Q: A phenylalanine on one of the target's strands offers a binder both a ring to lean on and a backbone to pair with. The target is a Cys-tRNA(Pro)/Cys-tRNA(Cys) deacylase from the Terrabacteria group.

Its sequence is: MSKTKIHKTNAMRELDEAGVSYEMSSYPTDGEIGAVHTAQLLGVSPEVIYKTLVLEDGNGGHFVAVIAAQAELDLKKTAAHFGVKHVGLINWKTLREVTGYIRGGCSPLAMKKLFPTVIDENAVLQERIYVSAGVRGTQIVVSPSDLARVVGADFAAVVQQ

The starting minibinder, of 89 residues, is: MIKKIIVDISKNPKDLDGNILKSPKDIIYSVVFQQAIKEYLELRKHGVKIVIKFDKEDPWKFRIHFPDATPEQQKLIKEAQKRIEEAMK

Predicted complex (target, then binder):
């Protein structure tokens, strides 16, 4: 019946509490995931679709990088930014325990605890970017500066050229 | 030695057409922001390591940090600072 009401996620609640304007954008989940597919479903350029990568340093440290979905993370630049010797992508089997999110639904917002976060520098060129709302099929549309302020992120060079 | 440049868009919150910006989410259109980004890109071309931090309390303000600038890079940073400060007037 009326079960199609908007369901706010914890990521949306964090933006609400910060007084940040954002939009929600939803698409049907058809089992296929990827930045180009998501951009086609949303009718936007793939350049504004951003993915959230969770990293580990092998010593119990965790870090977050938010980069354009079509970009590849530069692990060396990223490790240097965080002041650690090296970082690697988190083991996907531990993602939920560490962040509270599953693959394909990882938001930079409202993780289980605060992790050092970097947003790739090219995001400053975008008026708005799309990041996961914390559930598959729903994106948050927000300015990069507002996102960085809420999550305490810096902008720095972290992607491969 | 310049360790950071403070950019406060509220000091001159207008776009290229002279309209006053109504919301900090529109800062990308401001003359001050555009100048700061132009300087940022030029410094990056010269190998300057840069970290941009937005202010937690004031959405119109951010800082450009230079954690490892060499003395030669400091000359470029000083000139960039002058042009950004001029845009804020």
């Amino acid at each position: 019946m009326s079960k199609t009401k908007i369901h706010k996620t914890n990521a949306m609640r964090e933006l609400d509490e910060a007084g940040v304007s954002y939009e929600m954008s939803s698409y049907p989940t058809d089992g296929e995931i990827g930045a180009v597919h998501t951009a086609q479903l949303l009718g936007v350029s793939p350049e504004v679709i951003y993915k959230t990568l969770v990293l580990e340093d092998g010593n119990g440290g965790h870090f977050v990088a938010v980069i354009a979905a079509q970009a590849e993370l530069d692990l060396k630049k990223t490790a240097a930014h965080f002041g650690v010797k090296h970082v690697g992508l988190i083991n996907w089997k531990t993602l939920r325990e560490v962040t509270g999110y599953i693959r394909g639904g990882c938001s930079p917002l409202a993780m289980k605890k605060l992790f050092p976060t970097v947003i790739d520098e090219n995001a400053v060129l975008q008026e708005r970017i799309y990041v996961s709302a914390g559930v598959r099929g729903t994106q948050i549309v927000v300015s990069p500066s507002d996102l960085a302020r809420v999550v305490g992120a810096d902008f720095a060079a972290v992607v491969q050229q | 030695m310049i360790k950071k440049i403070i950019v406060d868009i509220s000091k001159n919150p207008k776009d290229l057409d002279g309209n006053i910006l109504k919301s900090p989410k529109d800062i990308i259109y401001s003359v001050v922001f555009q100048q700061a980004i132009k300087e940022y890109l030029e410094l990056r071309k010269h190998g300057v390591k840069i970290v941009i931090k937005f202010d937690k309390e004031d959405p119109w303000k951010f800082r450009i940090h230079f954690p490892d600038a060499t003395p030669e890079q400091q000359k470029l940073i000083k000139e960039a600072q002058k042009r950004i400060e001029e845009a804020m007037k």

How do they meet?

A: The structures and effects described here are computed predictions, assessed where the proteins meet, rather than measurements. On the binder's second strand, Ile52 pairs backbones with that residue, target Phe155, and Lys53 forms a salt bridge with target Asp154. The binder's first helix faces target Glu121, and the preceding loop meets target Glu127. Each variant changes the binder and is compared with the working design, the best so far.

Q: What is the expected effect of p.Phe33Asn + p.Val51Met on binding?

A: Phe33, in the first helix, grazes target Val124, while Val51, in the second strand, rests against target His81 and Asp154. The pair is expected to diminish binding greatly. No reliable bound arrangement emerges, and neither substitution can be blamed alone.

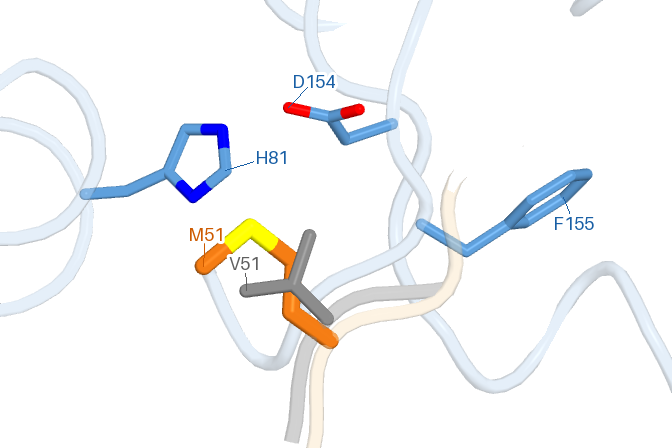
The p.Val51Met site near target His81, Asp154 and Phe155, with the old side chain gray, the new one orange and target residues blue. The close-ups each come from a single predicted structure, whose polar contacts are dashed; the text goes by what most predictions agree on, which may be fewer bonds.

Q: Should I expect p.Tyr40Phe to leave binding intact, or change it?

A: Tyr40, in the first helix, lies against target Glu121 and hydrogen-bonds to it. Expect a large change for the better, so Phe40 enters the working design. The ring keeps its contact without the hydrogen bond. Perhaps the hydroxyl costs more to remove from water than that bond repays.

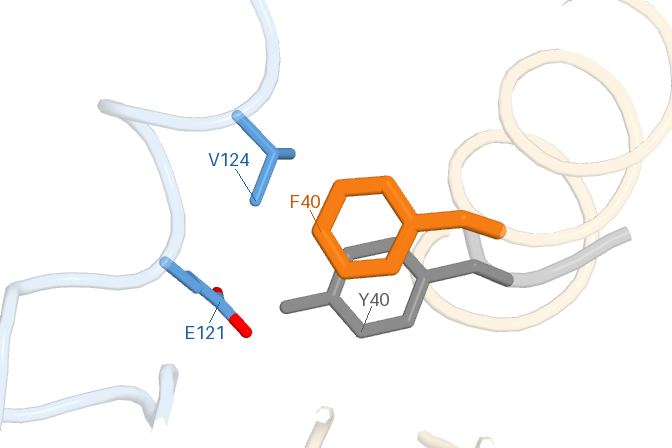
The p.Tyr40Phe substitution beside target Glu121 and Val124.

Q: How does the p.Arg44Trp variant bind compared with the working design?

A: Arg44, a helical turn further on, makes a salt bridge with target Glu121 and a hydrogen bond with target Asn122. The variant is predicted to bind far more weakly, and has no dependable placement. A bulky, neutral ring presumably cannot replace arginine's charged, hydrogen-bonding tip.

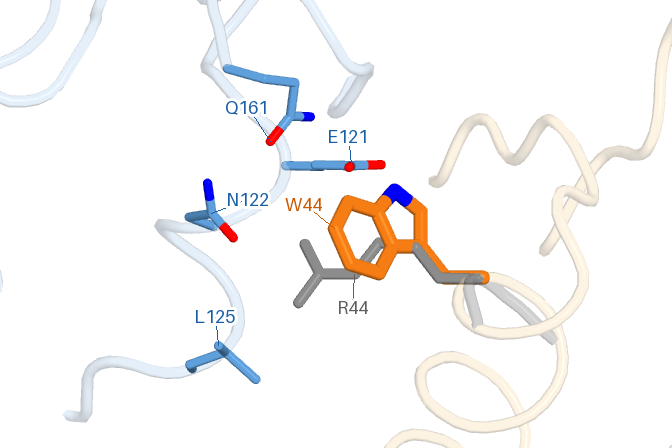
The p.Arg44Trp variant overlaid on the working design's pose, near target Glu121, Asn122 and Leu125.

Q: After p.Tyr29Glu, how well does this binder bind?

A: Tyr29, in the loop, touches and hydrogen-bonds to target Glu127. Predicted binding is about as good as before, and the working design keeps tyrosine. Glu29 loses those contacts and brings like charges together. The contacts don't explain this tolerance, though water may screen the repulsion.

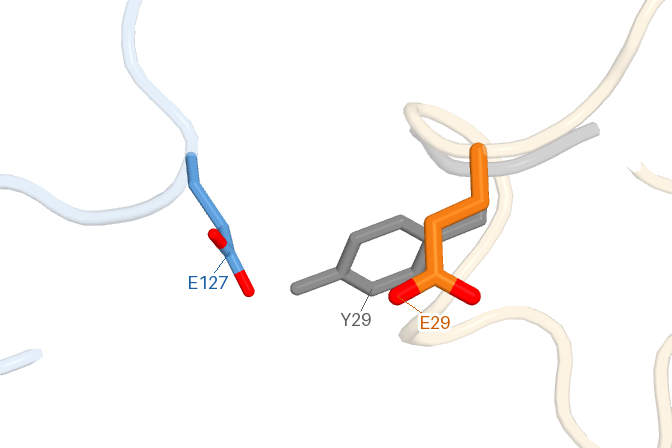
The p.Tyr29Glu substitution next to target Glu127.

Q: Would p.Val51Arg be a step backward?

A: Valine here sits against target His81 and Asp154. Yes, predicted binding worsens. Arginine keeps both contacts and adds a hydrogen bond to His81, so the contacts don't account for the decline. Compact, beta-branched valine may simply suit the strand better.

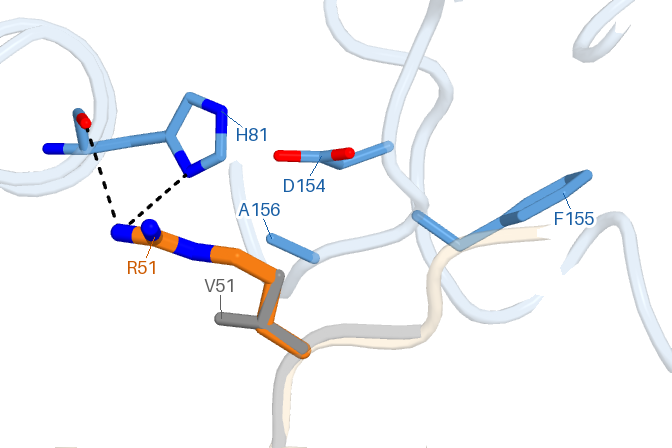
The p.Val51Arg substitution with target His81, Asp154, Phe155 and Ala156.

Q: What should p.Leu41Lys + p.Val51Asn do to binding?

A: Leu41, in the first helix, brushes target Leu125, and Val51 meets target His81 and Asp154. The pair is expected to diminish binding sharply, with no convincing complex. Replacing two nonpolar side chains with polar ones may spoil the fit, but their effects can't be separated.

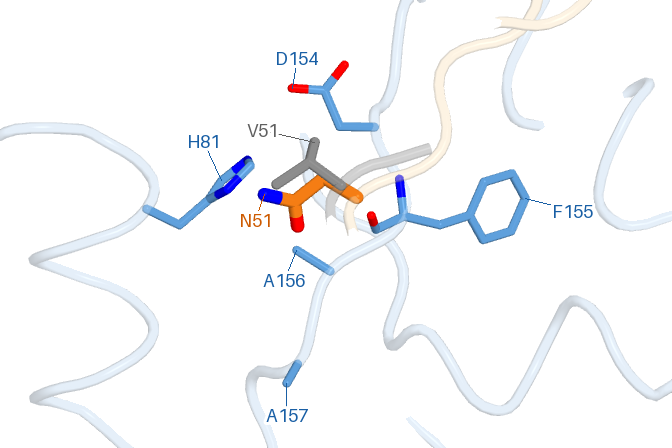
The p.Val51Asn site, with the variant overlaid on the working design's pose, near target His81, Asp154 and Phe155.

Q: Does p.Ile52Arg preserve binding or alter it?

A: Ile52 both leans on target Phe155 and hydrogen-bonds to its backbone. Computed binding changes much for the worse, and the binder's position becomes uncertain. Arginine has the same backbone groups, so the likely trouble is a long, charged side chain where nonpolar packing supports the strand pairing.

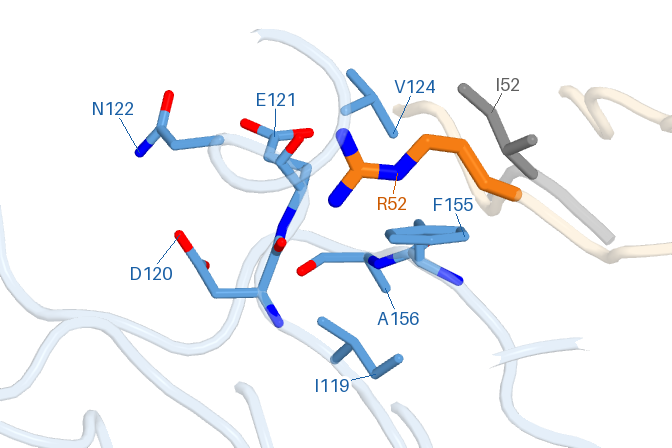
The p.Ile52Arg variant superimposed on the working design's pose, near target Glu121, Val124 and Phe155.

Q: Describe how p.Ile28Asn + p.Val51Leu compares with the working design.

A: Ile28, in the loop, rests on target Glu127, and Val51 on target His81 and Asp154. Modelled binding is far weaker. Asn28 only skims Glu127, while Leu51 retains just the Asp154 contact. Reduced loop packing, a poorer fit in the strand, or both could be responsible.

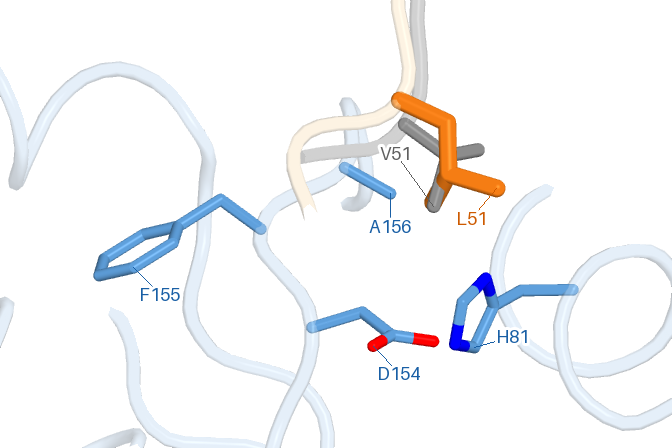
The p.Val51Leu substitution facing target His81, Asp154 and Phe155.

Q: How well does the binder do after p.Phe33Tyr + p.Phe54Pro?

A: Phe33 just reaches target Val124, and Phe54, in the second strand, lies against target Ser145 and Phe155. It is predicted to bind better than before, and both substitutions join Phe40 in the working design. Tyr33 hydrogen-bonds to the backbone of Val124, Pro54 meets target Ala148 and Arg149, and binder Lys25 gains contact with target Ser21. The benefit could come from the added hydroxyl or from proline's fit against the target helix; neither is isolated.

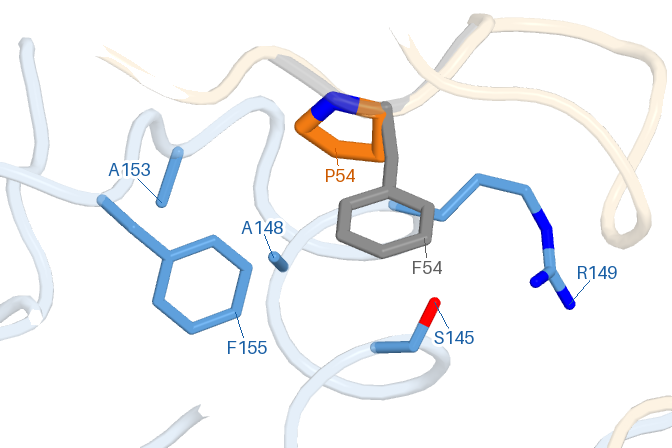
The p.Phe54Pro substitution among target Ser145, Ala148, Arg149 and Phe155.

Q: Would p.Val51Tyr set the binder back?

A: Val51 now rests on target Asp154 alone. Yes, predicted binding worsens greatly, leaving no trustworthy docking. The ring may be too large, although the results with other side chains suggest a more specific preference for valine's shape.

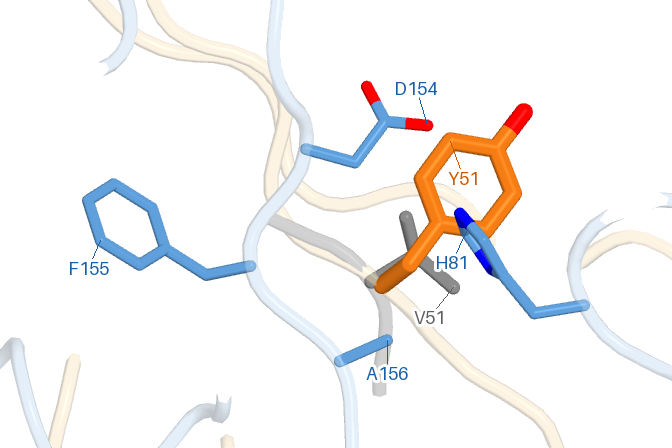
The p.Val51Tyr substitution near target His81, Asp154 and Ala156.

Q: What effect is expected from p.Pro59Tyr?

A: Pro59, in a loop after the second strand, contacts target Arg149. The substitution is expected to diminish binding. Tyr59 keeps that contact, and both it and binder Asp55 gain backbone hydrogen bonds to Arg149. Binder Ile52 and Pro54 pick up target Val124 and Phe155 respectively, while binder Lys25 leaves target Ser21. These contacts don't readily explain the decline; proline's rigidity may help hold the loop in shape.

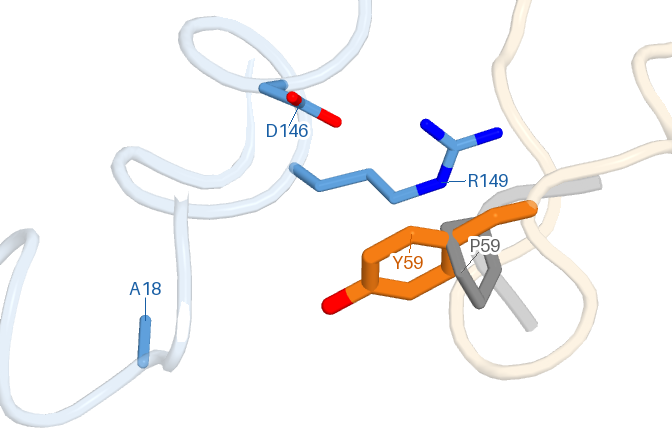
The p.Pro59Tyr substitution with target Ala18, Asp146 and Arg149.

Q: Should I expect binding to stay the same with p.Arg44Val, or change?

A: Arg44 still bridges to target Glu121 and hydrogen-bonds to target Asn122. Expect a large change for the worse. No credible bound structure results, probably because valine, like tryptophan, supplies neither the charge nor the same hydrogen-bonding reach.

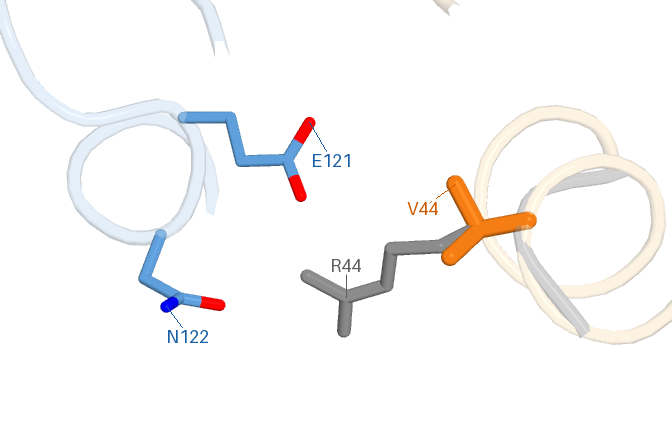
The p.Arg44Val variant laid over the working design's pose, beside target Glu121 and Asn122.

Q: How does p.Leu41Arg + p.Arg44Lys bind relative to the working design?

A: Leu41 now nestles against target Leu125, while Arg44 engages target Glu121 and Asn122. The variant is predicted to bind far more weakly. Lys44 keeps the salt bridge but lacks the Asn122 bond, and Arg41 hardly reaches Leu125. Binder Lys25 and Phe40 lose target Ser21 and Val124 respectively, and binder Pro54 trades target Arg149 for Phe155. Charge alone may be insufficient at position 44, but the change at 41 could also explain the loss.

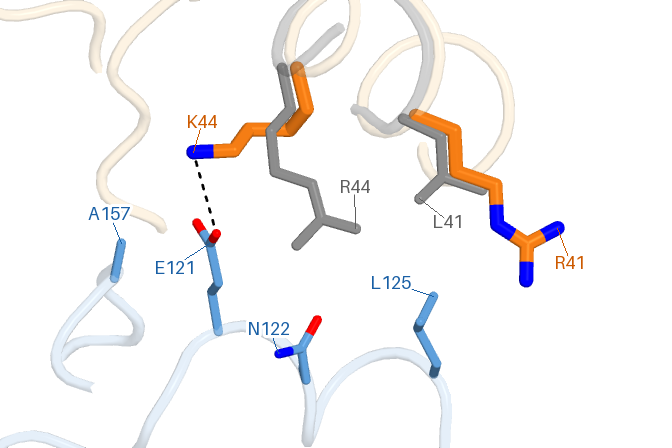
The p.Leu41Arg + p.Arg44Lys substitutions near target Glu121, Asn122 and Leu125.

Q: After p.Leu41Val alone, how well does it bind?

A: Leucine's partner is again target Leu125. The prediction is much poorer binding than before, with no settled position on the target. Being nonpolar is apparently not enough: valine is shorter and also less suited to a helix.

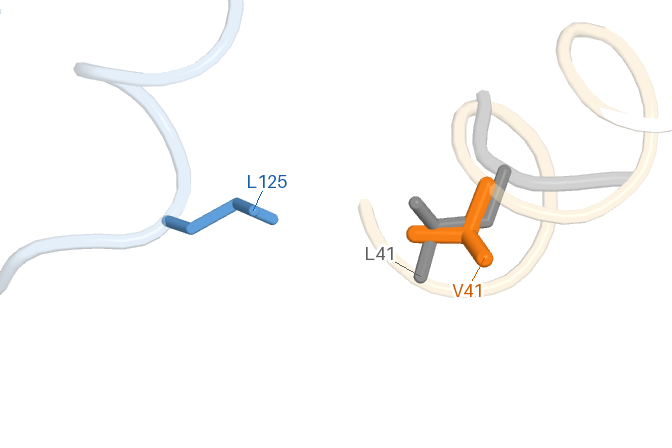
The p.Leu41Val substitution opposite target Leu125.

Q: Would p.Ile27Gly + p.Ile28Ser be a step backward?

A: In the loop, Ile27 lightly touches target Ser145, and Ile28 lies along target Gln126 and Glu127. Yes, modelled binding worsens greatly. Gly27 makes no consistent contact, Ser28 only grazes Glu127, and binder Lys25 loses target Ser21. Together, the smaller residues probably remove packing surface and loosen the loop.

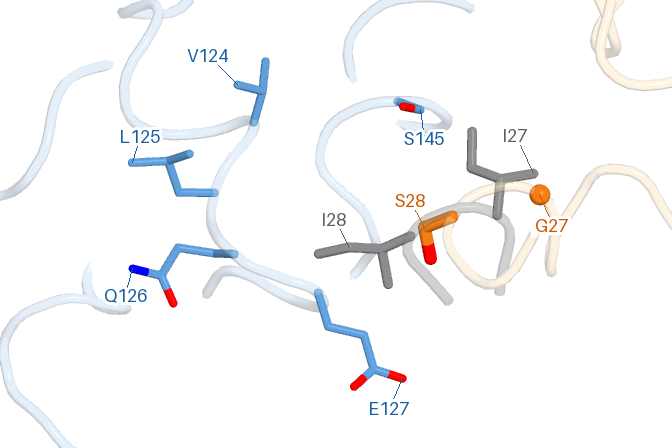
The p.Ile27Gly + p.Ile28Ser substitutions near target Gln126, Glu127 and Ser145.

Q: What is the expected effect of p.Ile28Phe?

A: Ile28 contacts target Gln126 and Glu127. The substitution is expected to enhance binding, and it enters the working design. Phe28 keeps both partners and adds target Leu125, although binder Lys25 loses target Ser21. The broad ring probably covers this patch more fully, consistent with the scant contact made by asparagine and serine.

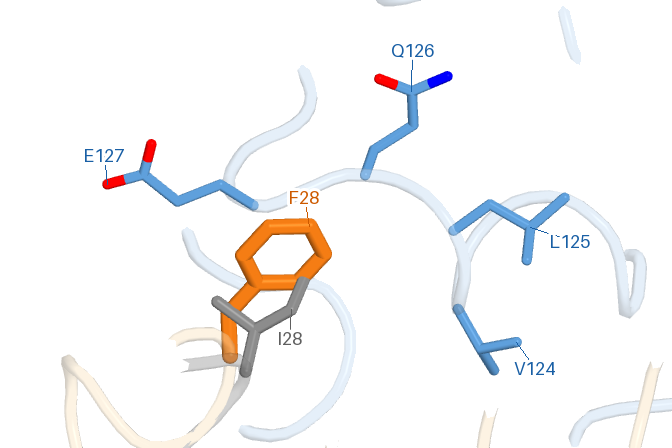
The p.Ile28Phe substitution alongside target Leu125, Gln126 and Glu127.

Q: Which design comes out best overall?

A: The one carrying p.Ile28Phe + p.Phe33Tyr + p.Tyr40Phe + p.Phe54Pro. It is predicted to bind far better than the start, and its interface is modelled with confidence.

Its sequence is: MIKKIIVDISKNPKDLDGNILKSPKDIFYSVVYQQAIKEFLELRKHGVKIVIKPDKEDPWKFRIHFPDATPEQQKLIKEAQKRIEEAMK

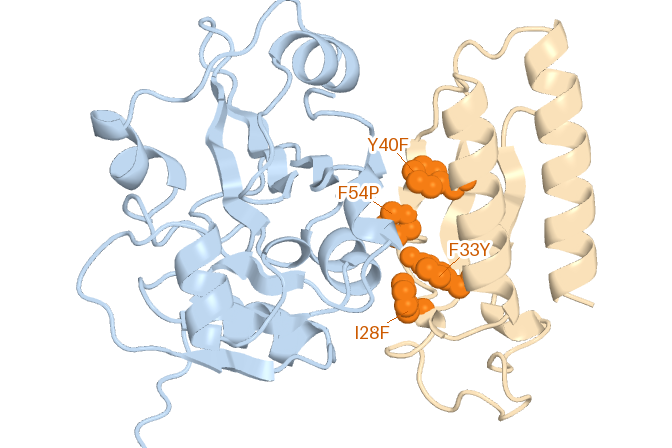
The whole final complex, with the target pale blue, the binder pale orange and side chains that differ from the start as orange spheres.

Q: What does this target want from a binder?

A: The predictions favor nonpolar cover around target Val124 and Leu125. Binder Phe28 spans target Leu125 through Glu127, binder Phe40 meets target Glu121, Val124 and Leu125, and binder Leu41 adds to the Leu125 contact. Beside that patch, they favor arginine at binder position 44, serving both target Glu121 and Asn122.

Along the binder's strand, they favor compact Val51 against target Asp154 and nonpolar Ile52 paired with target Phe155. Binder Lys53 keeps its salt bridge to Asp154, though no variant tests it. Binder Tyr33 and Pro54 are favored as a pair, reaching the target's Val124 backbone and its helix at Ala148 and Arg149, while binder position 29 tolerates glutamate.

The predictions argue against shrinking binder residues 27 and 28 together, a hydroxyl at 40, valine at 41, neutral replacements at 44, long or bulky side chains at 51, arginine at 52 and tyrosine in place of Pro59. An extra hydrogen bond does not by itself mean better predicted binding at this site.